User: My target is a bacterial secondary thiamine-phosphate synthase. Where does this 69-residue minibinder sit on it?

Target: MQGTIANCGVACSQGMLHVFIQHTSASLALNEAASPDVRGDLERHLNHLVPEEQPYYQHTLEGPDDMPAHIKAVLIGPGLWLPVQDGALALGTWQGLYLCEHRDQGGPRTLMLTLMGPDA

Starting binder: MRIVTVPVEIDANERTVEQGGQERRAEPPDNPTRIVVVDISFRREDGRVVVRVAIGDPGLRPAIVEELV

This is the structural model for those sequences.
Amino acid sequence: MQGTIANCGVACSQGMLHVFIQHTSASLALNEAASPDVRGDLERHLNHLVPEEQPYYQHTLEGPDDMPAHIKAVLIGPGLWLPVQDGALALGTWQGLYLCEHRDQGGPRTLMLTLMGPDA
Amino acid sequence: MRIVTVPVEIDANERTVEQGGQERRAEPPDNPTRIVVVDISFRREDGRVVVRVAIGDPGLRPAIVEELV
């Protein structure tokens, strides 16, 4: 396939993107974007896995969803390295970047995007 | 080699409230994790890299960040 070879050899841009969420109560993950059911099941499961108002929580002054959000953020993580190719994230067919918001009123979340690659 | 860092703000909670309206949130006492899909793409424009960030589904307002590379 001549067109395929020319596109890969000449037109491909390459790089890495780091995505970092600057918060303690939200997180980033990479999982299936194609099915809303996966996201819904993950939401329900995470909320079940880390319940509010457990007797061993001492951090309680910022509302009942706050300590669970910290725990979820630690379990899931704040950052991802992602490959960039041809101006886009070079993810698998089913992969999407998740922003996981763990607070009812967390407000705007800041993502720091660091793009690294060769000069054009 | 170039390295460019830009901040982008996303509000997943505001979008949930605006799109769903007030439904009876007979939520259990469990807390409210919600997952949104974020799409990130790049293009070159006049010697710059323009970073596009979109929250994926109808009704999202994409965030567009421009940065010179």
């Amino acid at each position: 396939m001549q067109g395929t070879i020319a596109n890969c050899g000449v037109a491909c841009s390459q790089g890495m993107l780091h995505v970092f969420i600057q918060h303690t109560s939200a997180s980033l993950a990479l999982n299936e974007a194609a099915s809303p059911d996966v996201r819904g099941d993950l939401e329900r499961h995470l909320n079940h896995l880390v319940p509010e108002e457990q007797p061993y929580y001492q951090h309680t002054l910022e509302g009942p969803d706050d300590m669970p959000a910290h725990i979820k953020a630690v379990l899931i993580g704040p950052g991802l390295w992602l490959p960039v190719q041809d101006g886009a994230l070079a993810l698998g067919t089913w992969q999407g970047l998740y922003l996981c918001e763990h607070r009812d009123q967390g407000g705007p979340r800041t993502l720091m995007l660091t793009l690294m690659g060769p000069d054009a | 080699m170039r390295i460019v860092t830009v901040p982008v703000e996303i509000d997943a909670n505001e979008r949930t409230v605006e799109q769903g309206g007030q439904e009876r949130r007979a939520e259990p006492p469990d807390n409210p994790t919600r997952i949104v899909v974020v799409d990130i793409s790049f293009r070159r424009e006049d010697g710059r890299v323009v970073v596009r960030v979109a929250i994926g589904d109808p009704g999202l307002r994409p965030a567009i960040v421009e940065e010179l590379v």

Reply: It pairs with two target strands, around Leu111 to Gly117 and Leu97 to Glu101, and touches a helix and loops nearby. All structures and binding outcomes here are computed, not measured.

User: If V6T+R34Y+E45L+E67H were built, would it beat the starting design?

Reply: Most likely, yes, so it becomes the baseline. Binder Tyr34 keeps its backbone hydrogen bond to target Glu101 and adds packing there. Thr6 gives up packing on target Leu113, while Leu45 and His67 make no lasting contact. Binder Asp57 also gains a salt bridge to target Arg39. No single mutation can be credited.

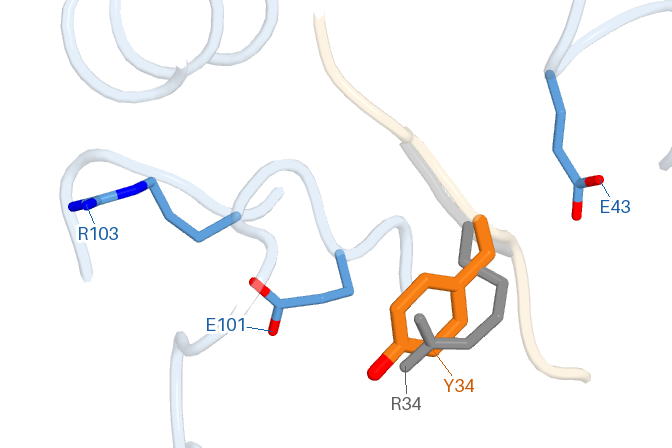
R34Y, with the old side chain gray, the new one orange, and target Glu43, Glu101 and Arg103 blue. The close-ups each come from a single predicted structure, whose polar contacts are dashed; some don't hold up in repeat predictions, and the text doesn't count them.

User: Does I10L+D30S+F42Q reduce binding?

Reply: Yes, predicted binding falls, and the binder shifts. Leu10 preserves isoleucine's contacts and Ser30 only grazes the target. Gln42, however, loses phenylalanine's packing on target Leu17, Val84 and Leu115, a hydrophobic patch that probably suits a polar amide poorly.

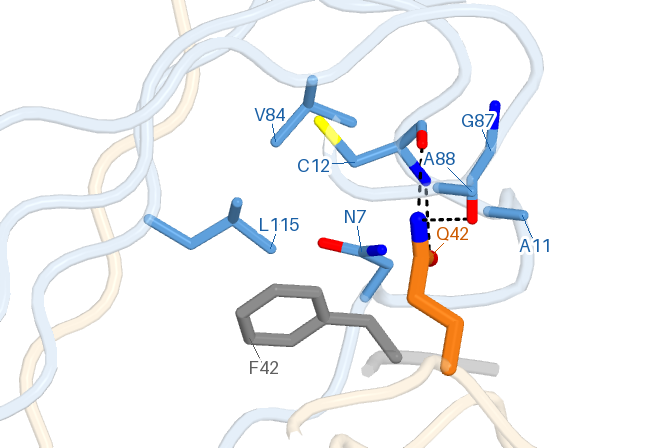
F42Q beside target Cys12, Val84, Gly87 and Leu115.

User: Does M1K+T5Y+F42L leave affinity intact?

Reply: No, predicted affinity drops sharply. Lys1 loses packing on target Met116, and Tyr5 loses the hydrogen bond to target Thr114. Of phenylalanine's partners, Leu42 keeps only target Val84, suggesting that hydrophobicity alone is insufficient there.

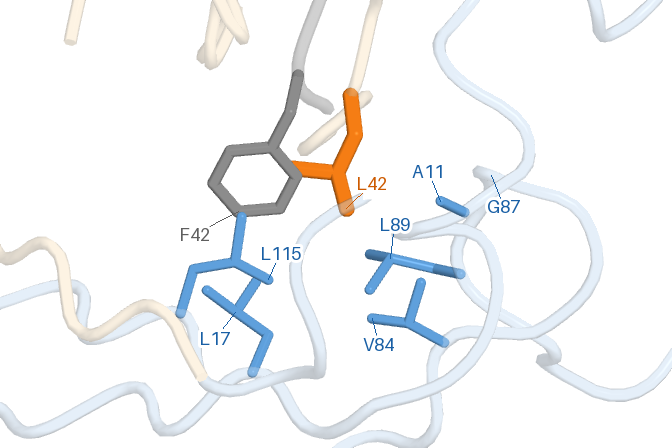
F42L beside target Leu17, Val84 and Leu115.

User: Is the binder improved by T6V+R25E+D57A?

Reply: It appears not; modelled binding worsens. Val6 regains packing on target Leu113, and position 25 remains out of contact. Ala57 cannot form the salt bridge to target Arg39, a plausible cause.

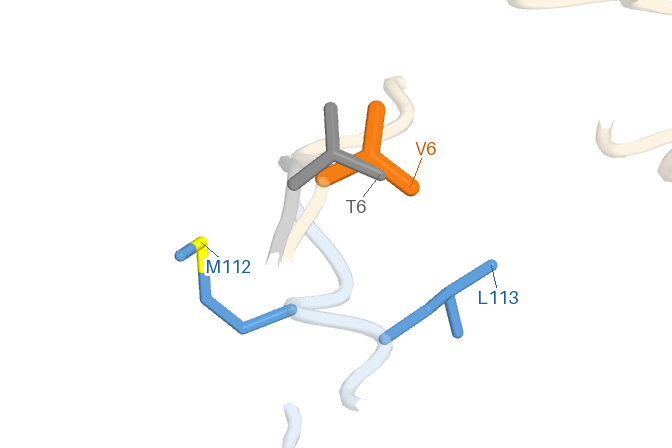
T6V beside target Met112 and Leu113.

User: My colleague thinks R2T+V4M binds more poorly than the baseline. Is that true?

Reply: No, it is predicted to bind more strongly and becomes the baseline. On the binder's first strand, Thr2 adds hydrogen bonds to target Asp119, while Met4, longer than valine, reaches target Cys8, Val10 and Leu115. Both retain their backbone pairing, and either could supply the gain.

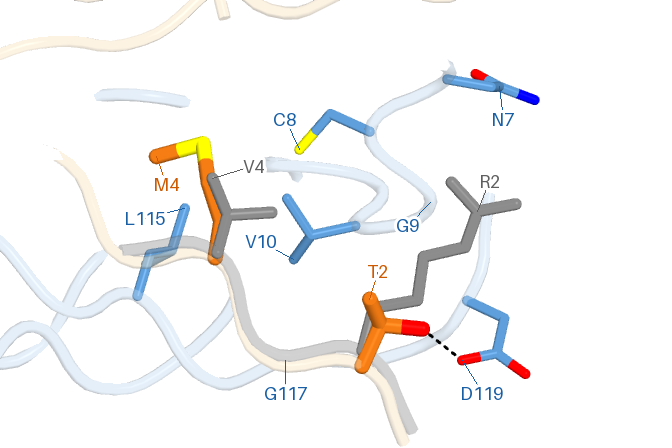
R2T+V4M beside target Cys8, Val10, Leu115 and Asp119.

User: Would T2R+V8A+D39T beat that baseline?

Reply: Probably not; it should fall far short. Arg2 trades packing on target Gly9 and Val10 for a salt bridge to Asp119, and Thr39 loses a marginal contact. Ala8 no longer reaches target Leu113, which may loosen the strand and explain why the binder shifts.

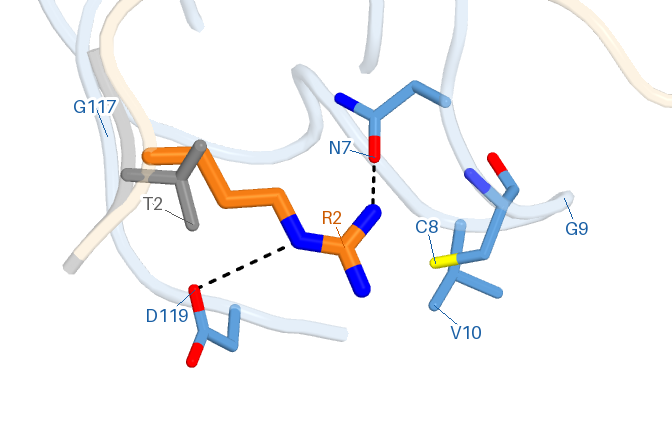
T2R beside target Gly9, Val10 and Asp119.

User: Does T2R+Y34R+V37I reduce binding?

Reply: Yes, in the prediction it does. Arg2 loses the hydrogen bonds to target Asp119, but Arg34 keeps its backbone bond to target Glu101, and Ile37 meets target Ala33, Arg39 and Tyr98 just as valine does. These contacts identify no clear cause.

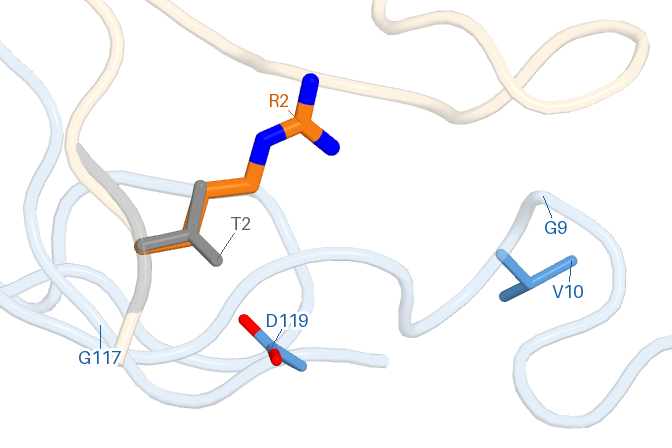
T2R beside target Val10, Gly117 and Asp119.

User: Does affinity survive E9S+P29K+D39L?

Reply: No, computed affinity falls steeply. The shorter Ser9 only brushes target Pro108, where glutamate rests, and Lys29 and Leu39 lose faint contacts. The binder shifts and its Met4 stops packing on target Leu115, though such small local changes hardly explain why.

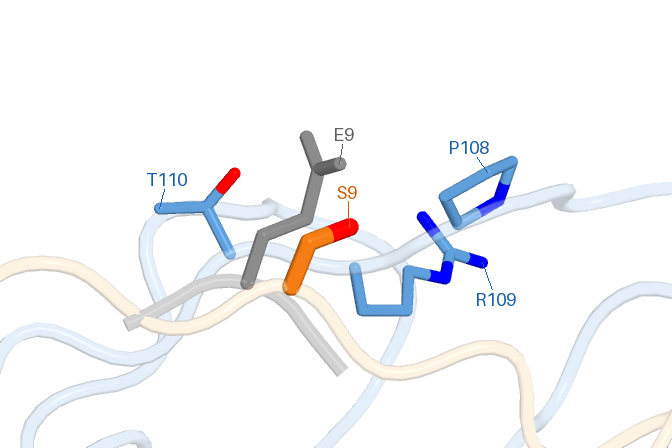
E9S beside target Pro108, Arg109 and Thr110.

User: Is T5I+I40R an improvement?

Reply: It appears not; predicted binding is far worse, and the complex is too uncertain to read new contacts. In the baseline, binder Thr5 hydrogen-bonds to target Thr114, and Ile40 nestles among target Leu17, Val19, Leu97 and Leu113. Losing the hydroxyl could hurt, as could burying a charge in that hydrophobic cluster.

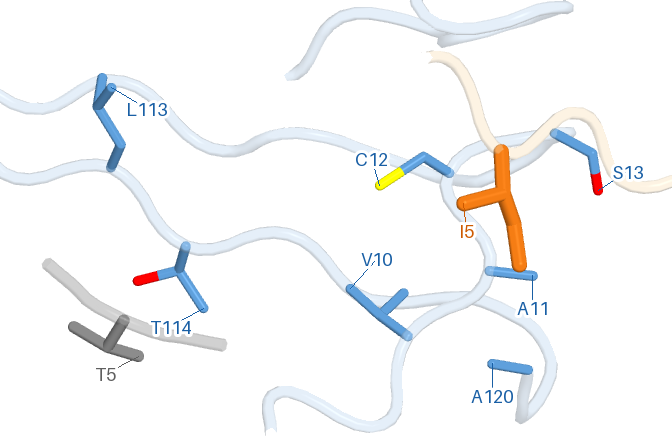
T5I, with the variant laid onto the earlier pose, near target Leu113 and Thr114.

User: My colleague expects weaker binding from T2R+Q19M. Do you?

Reply: No, predicted binding is comparable, and the baseline stays. Arg2 replaces hydrogen bonds to target Asp119 with a salt bridge, while position 19 remains off the interface. T2R alone therefore seems unlikely to explain the earlier losses.

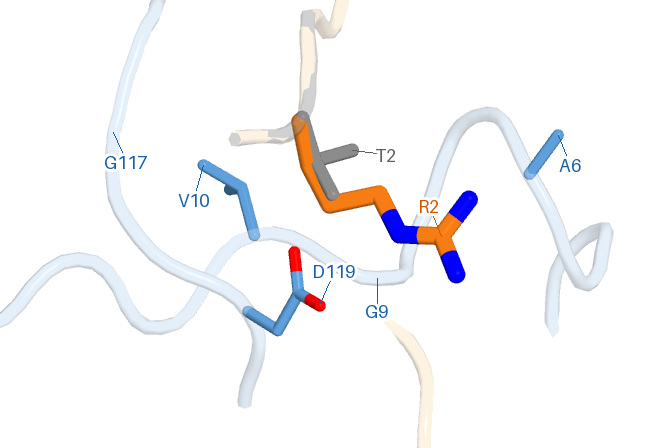
T2R beside target Gly9, Val10 and Asp119.

User: If N31D+F42M were built, would it outperform the baseline?

Reply: Probably not; it is expected to bind far worse. Binder position 31, previously peripheral, gains a salt bridge to target Arg44 but puts negative charge near target Glu43. Met42 retains target Leu115 while losing Cys12, Leu17, Val84 and the Gly87 backbone bond. A flexible chain may fill this pocket less well than a ring.

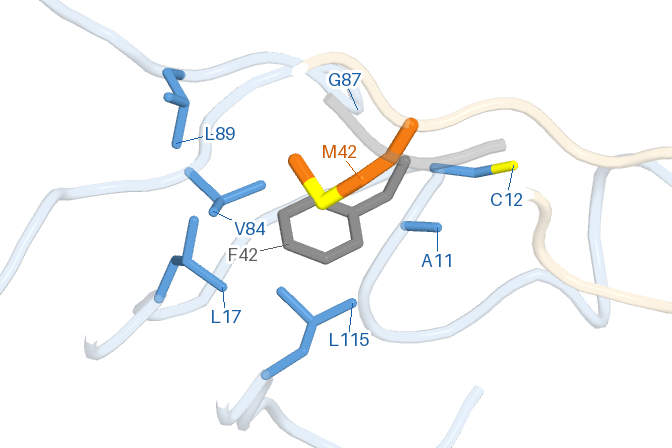
F42M beside target Leu17, Val84, Leu89 and Leu115.

User: Does P7Y+P29A reduce binding?

Reply: No, modelled binding holds, leaving the baseline unchanged. Tyr7 keeps proline's contact with target Met112 and adds Thr110, while Ala29 stays peripheral. Lost packing at binder Thr2 may offset the additions.

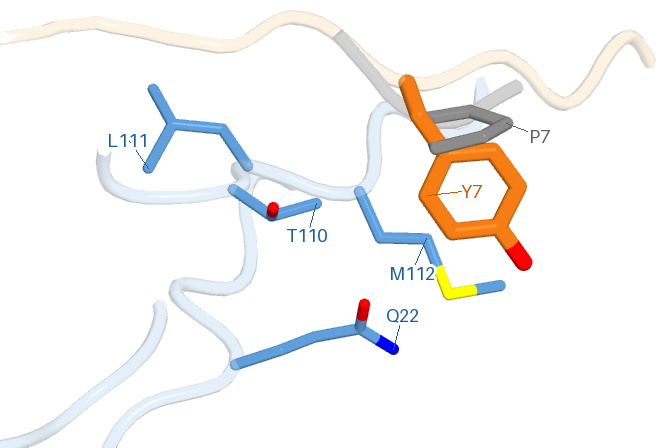
P7Y beside target Thr110 and Met112.

User: Does T6I+D30V+T33D+V38R leave affinity intact?

Reply: No, predicted affinity drops, and the binder moves. Ile6 and Val30 change little. Asp33 loses hydrogen bonds to target Lys72 and His102 and approaches the like-charged Glu43. Arg38 loses both backbone pairing and packing with target Leu97. Either could contribute.

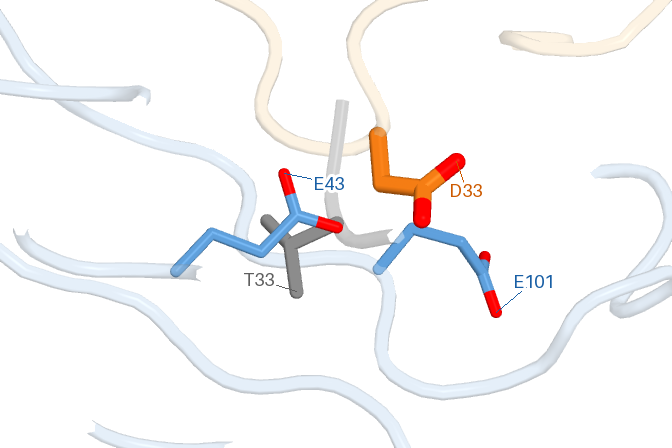
T33D, with the old binder laid onto the new pose, near target Glu43 and Glu101.

User: Is the binder improved by T2V+V36K+F42D+V51L?

Reply: It appears not; computed binding is much worse, with no reliable placement of the binder. Val2 lacks threonine's hydroxyl, and Leu51 alters a marginal contact. Lys36 and Asp42 are likelier culprits, putting charges where hydrophobic side chains meet target Leu99 and the Leu17 pocket, respectively.

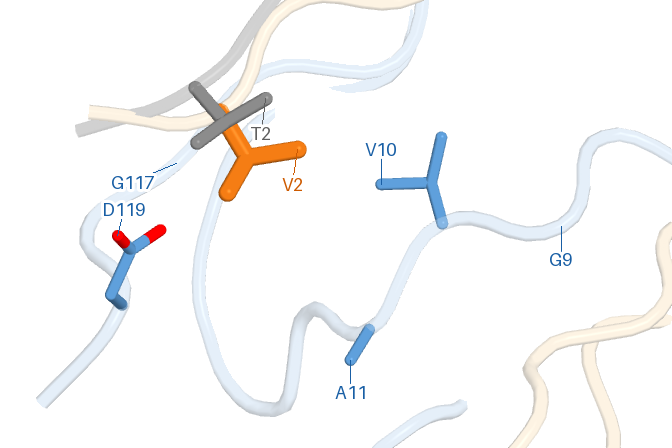
T2V beside target Val10, Gly117 and Asp119.

User: Is my colleague right that P28N+T33N+I40L+F42Y binds more poorly?

Reply: Yes, by a wide predicted margin, with the binder displaced. Asn28 makes no lasting contact, and Asn33 loses the hydrogen bonds to target Lys72 and His102. Leu40 loses target Leu17, Val19 and Leu113, while Tyr42 loses target Leu17 and the Gly87 backbone bond. Even similar side chains may fit this patch poorly.

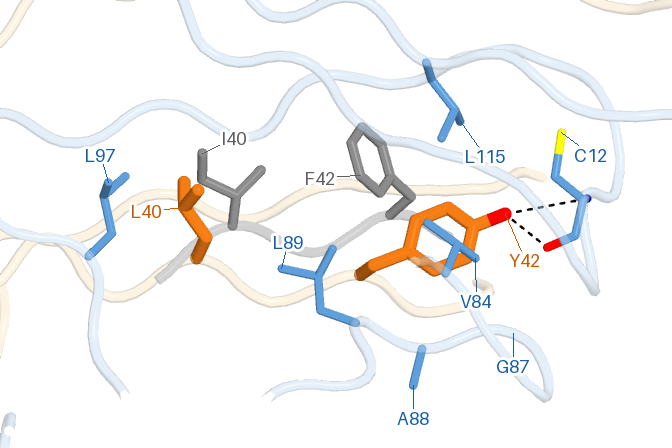
F42Y+I40L beside target Cys12, Val84, Leu97 and Leu115.

User: Would T2R+E18R+Y34R beat the baseline?

Reply: Most likely, yes, and by a large predicted margin, making it the new baseline. Where Tyr34 offers only a backbone bond to target Glu101, Arg34 adds packing on target Glu101, Arg103 and Asp104 and a salt bridge to Asp104, despite nearby Lys72. Arg2 keeps only its backbone pairing with target Gly117, and Arg18 makes no lasting contact. The salt bridge may help, but T2R+Y34R also appears in the losing round with V37I, so context matters in a way these contacts do not explain.

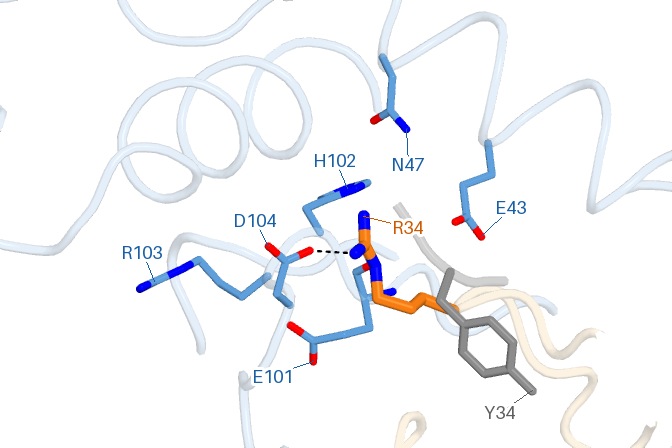
Y34R beside target Glu43, Glu101, Arg103 and Asp104.

User: Does R2F+N13D+V38E reduce binding?

Reply: No, predicted binding holds, and the baseline stays. Phe2 adds packing on target Leu115, Gly117 and Pro118, while Asp13 loses a hydrogen bond to target Asp104. Glu38 preserves valine's contacts with target Leu97 and adds a hydrogen bond to the Leu99 backbone. Gains and losses may cancel.

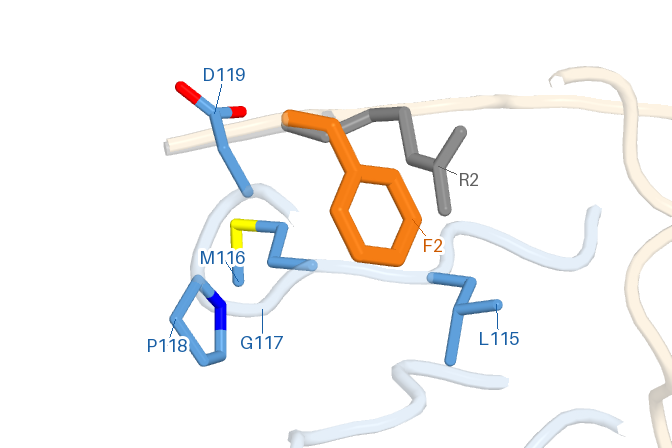
R2F beside target Leu115, Gly117 and Pro118.

User: Which design is best overall, and what does this target want?

Reply: The baseline reached with T2R+E18R+Y34R is best, predicted to bind far better than the start. Positions 2 and 34 are arginine again, so the net mutations are V4M+V6T+E18R+E45L+E67H.

Final binder: MRIMTTPVEIDANERTVRQGGQERRAEPPDNPTRIVVVDISFRRLDGRVVVRVAIGDPGLRPAIVEHLV

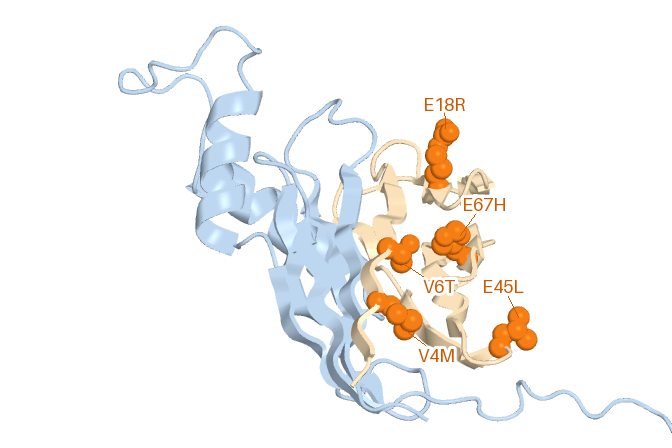
The final complex, with the target pale blue, the binder pale orange, and side chains differing from the start as orange spheres.

The predictions favor backbone pairing along both target strands, through binder positions 2, 4, 6, 8 and 10 and positions 34, 36 and 38. They also favor hydrophobic packing from binder Met4, Val8, Ile10, Ile35 and Val37, and especially Ile40 and Phe42 around target Leu17. Every round replacing either of those two fares worse, although always alongside other mutations.

Among polar contacts, the favored design pairs binder Thr5 with target Thr114, binder Arg34 with target Asp104, and binder Asp57 with target Arg39. Binder positions 2 and 7 appear tolerant of different side chains. The predictions argue against shrinking binder Val8, placing charges at binder positions 36, 40 or 42, and bringing acidic side chains close to target Glu43.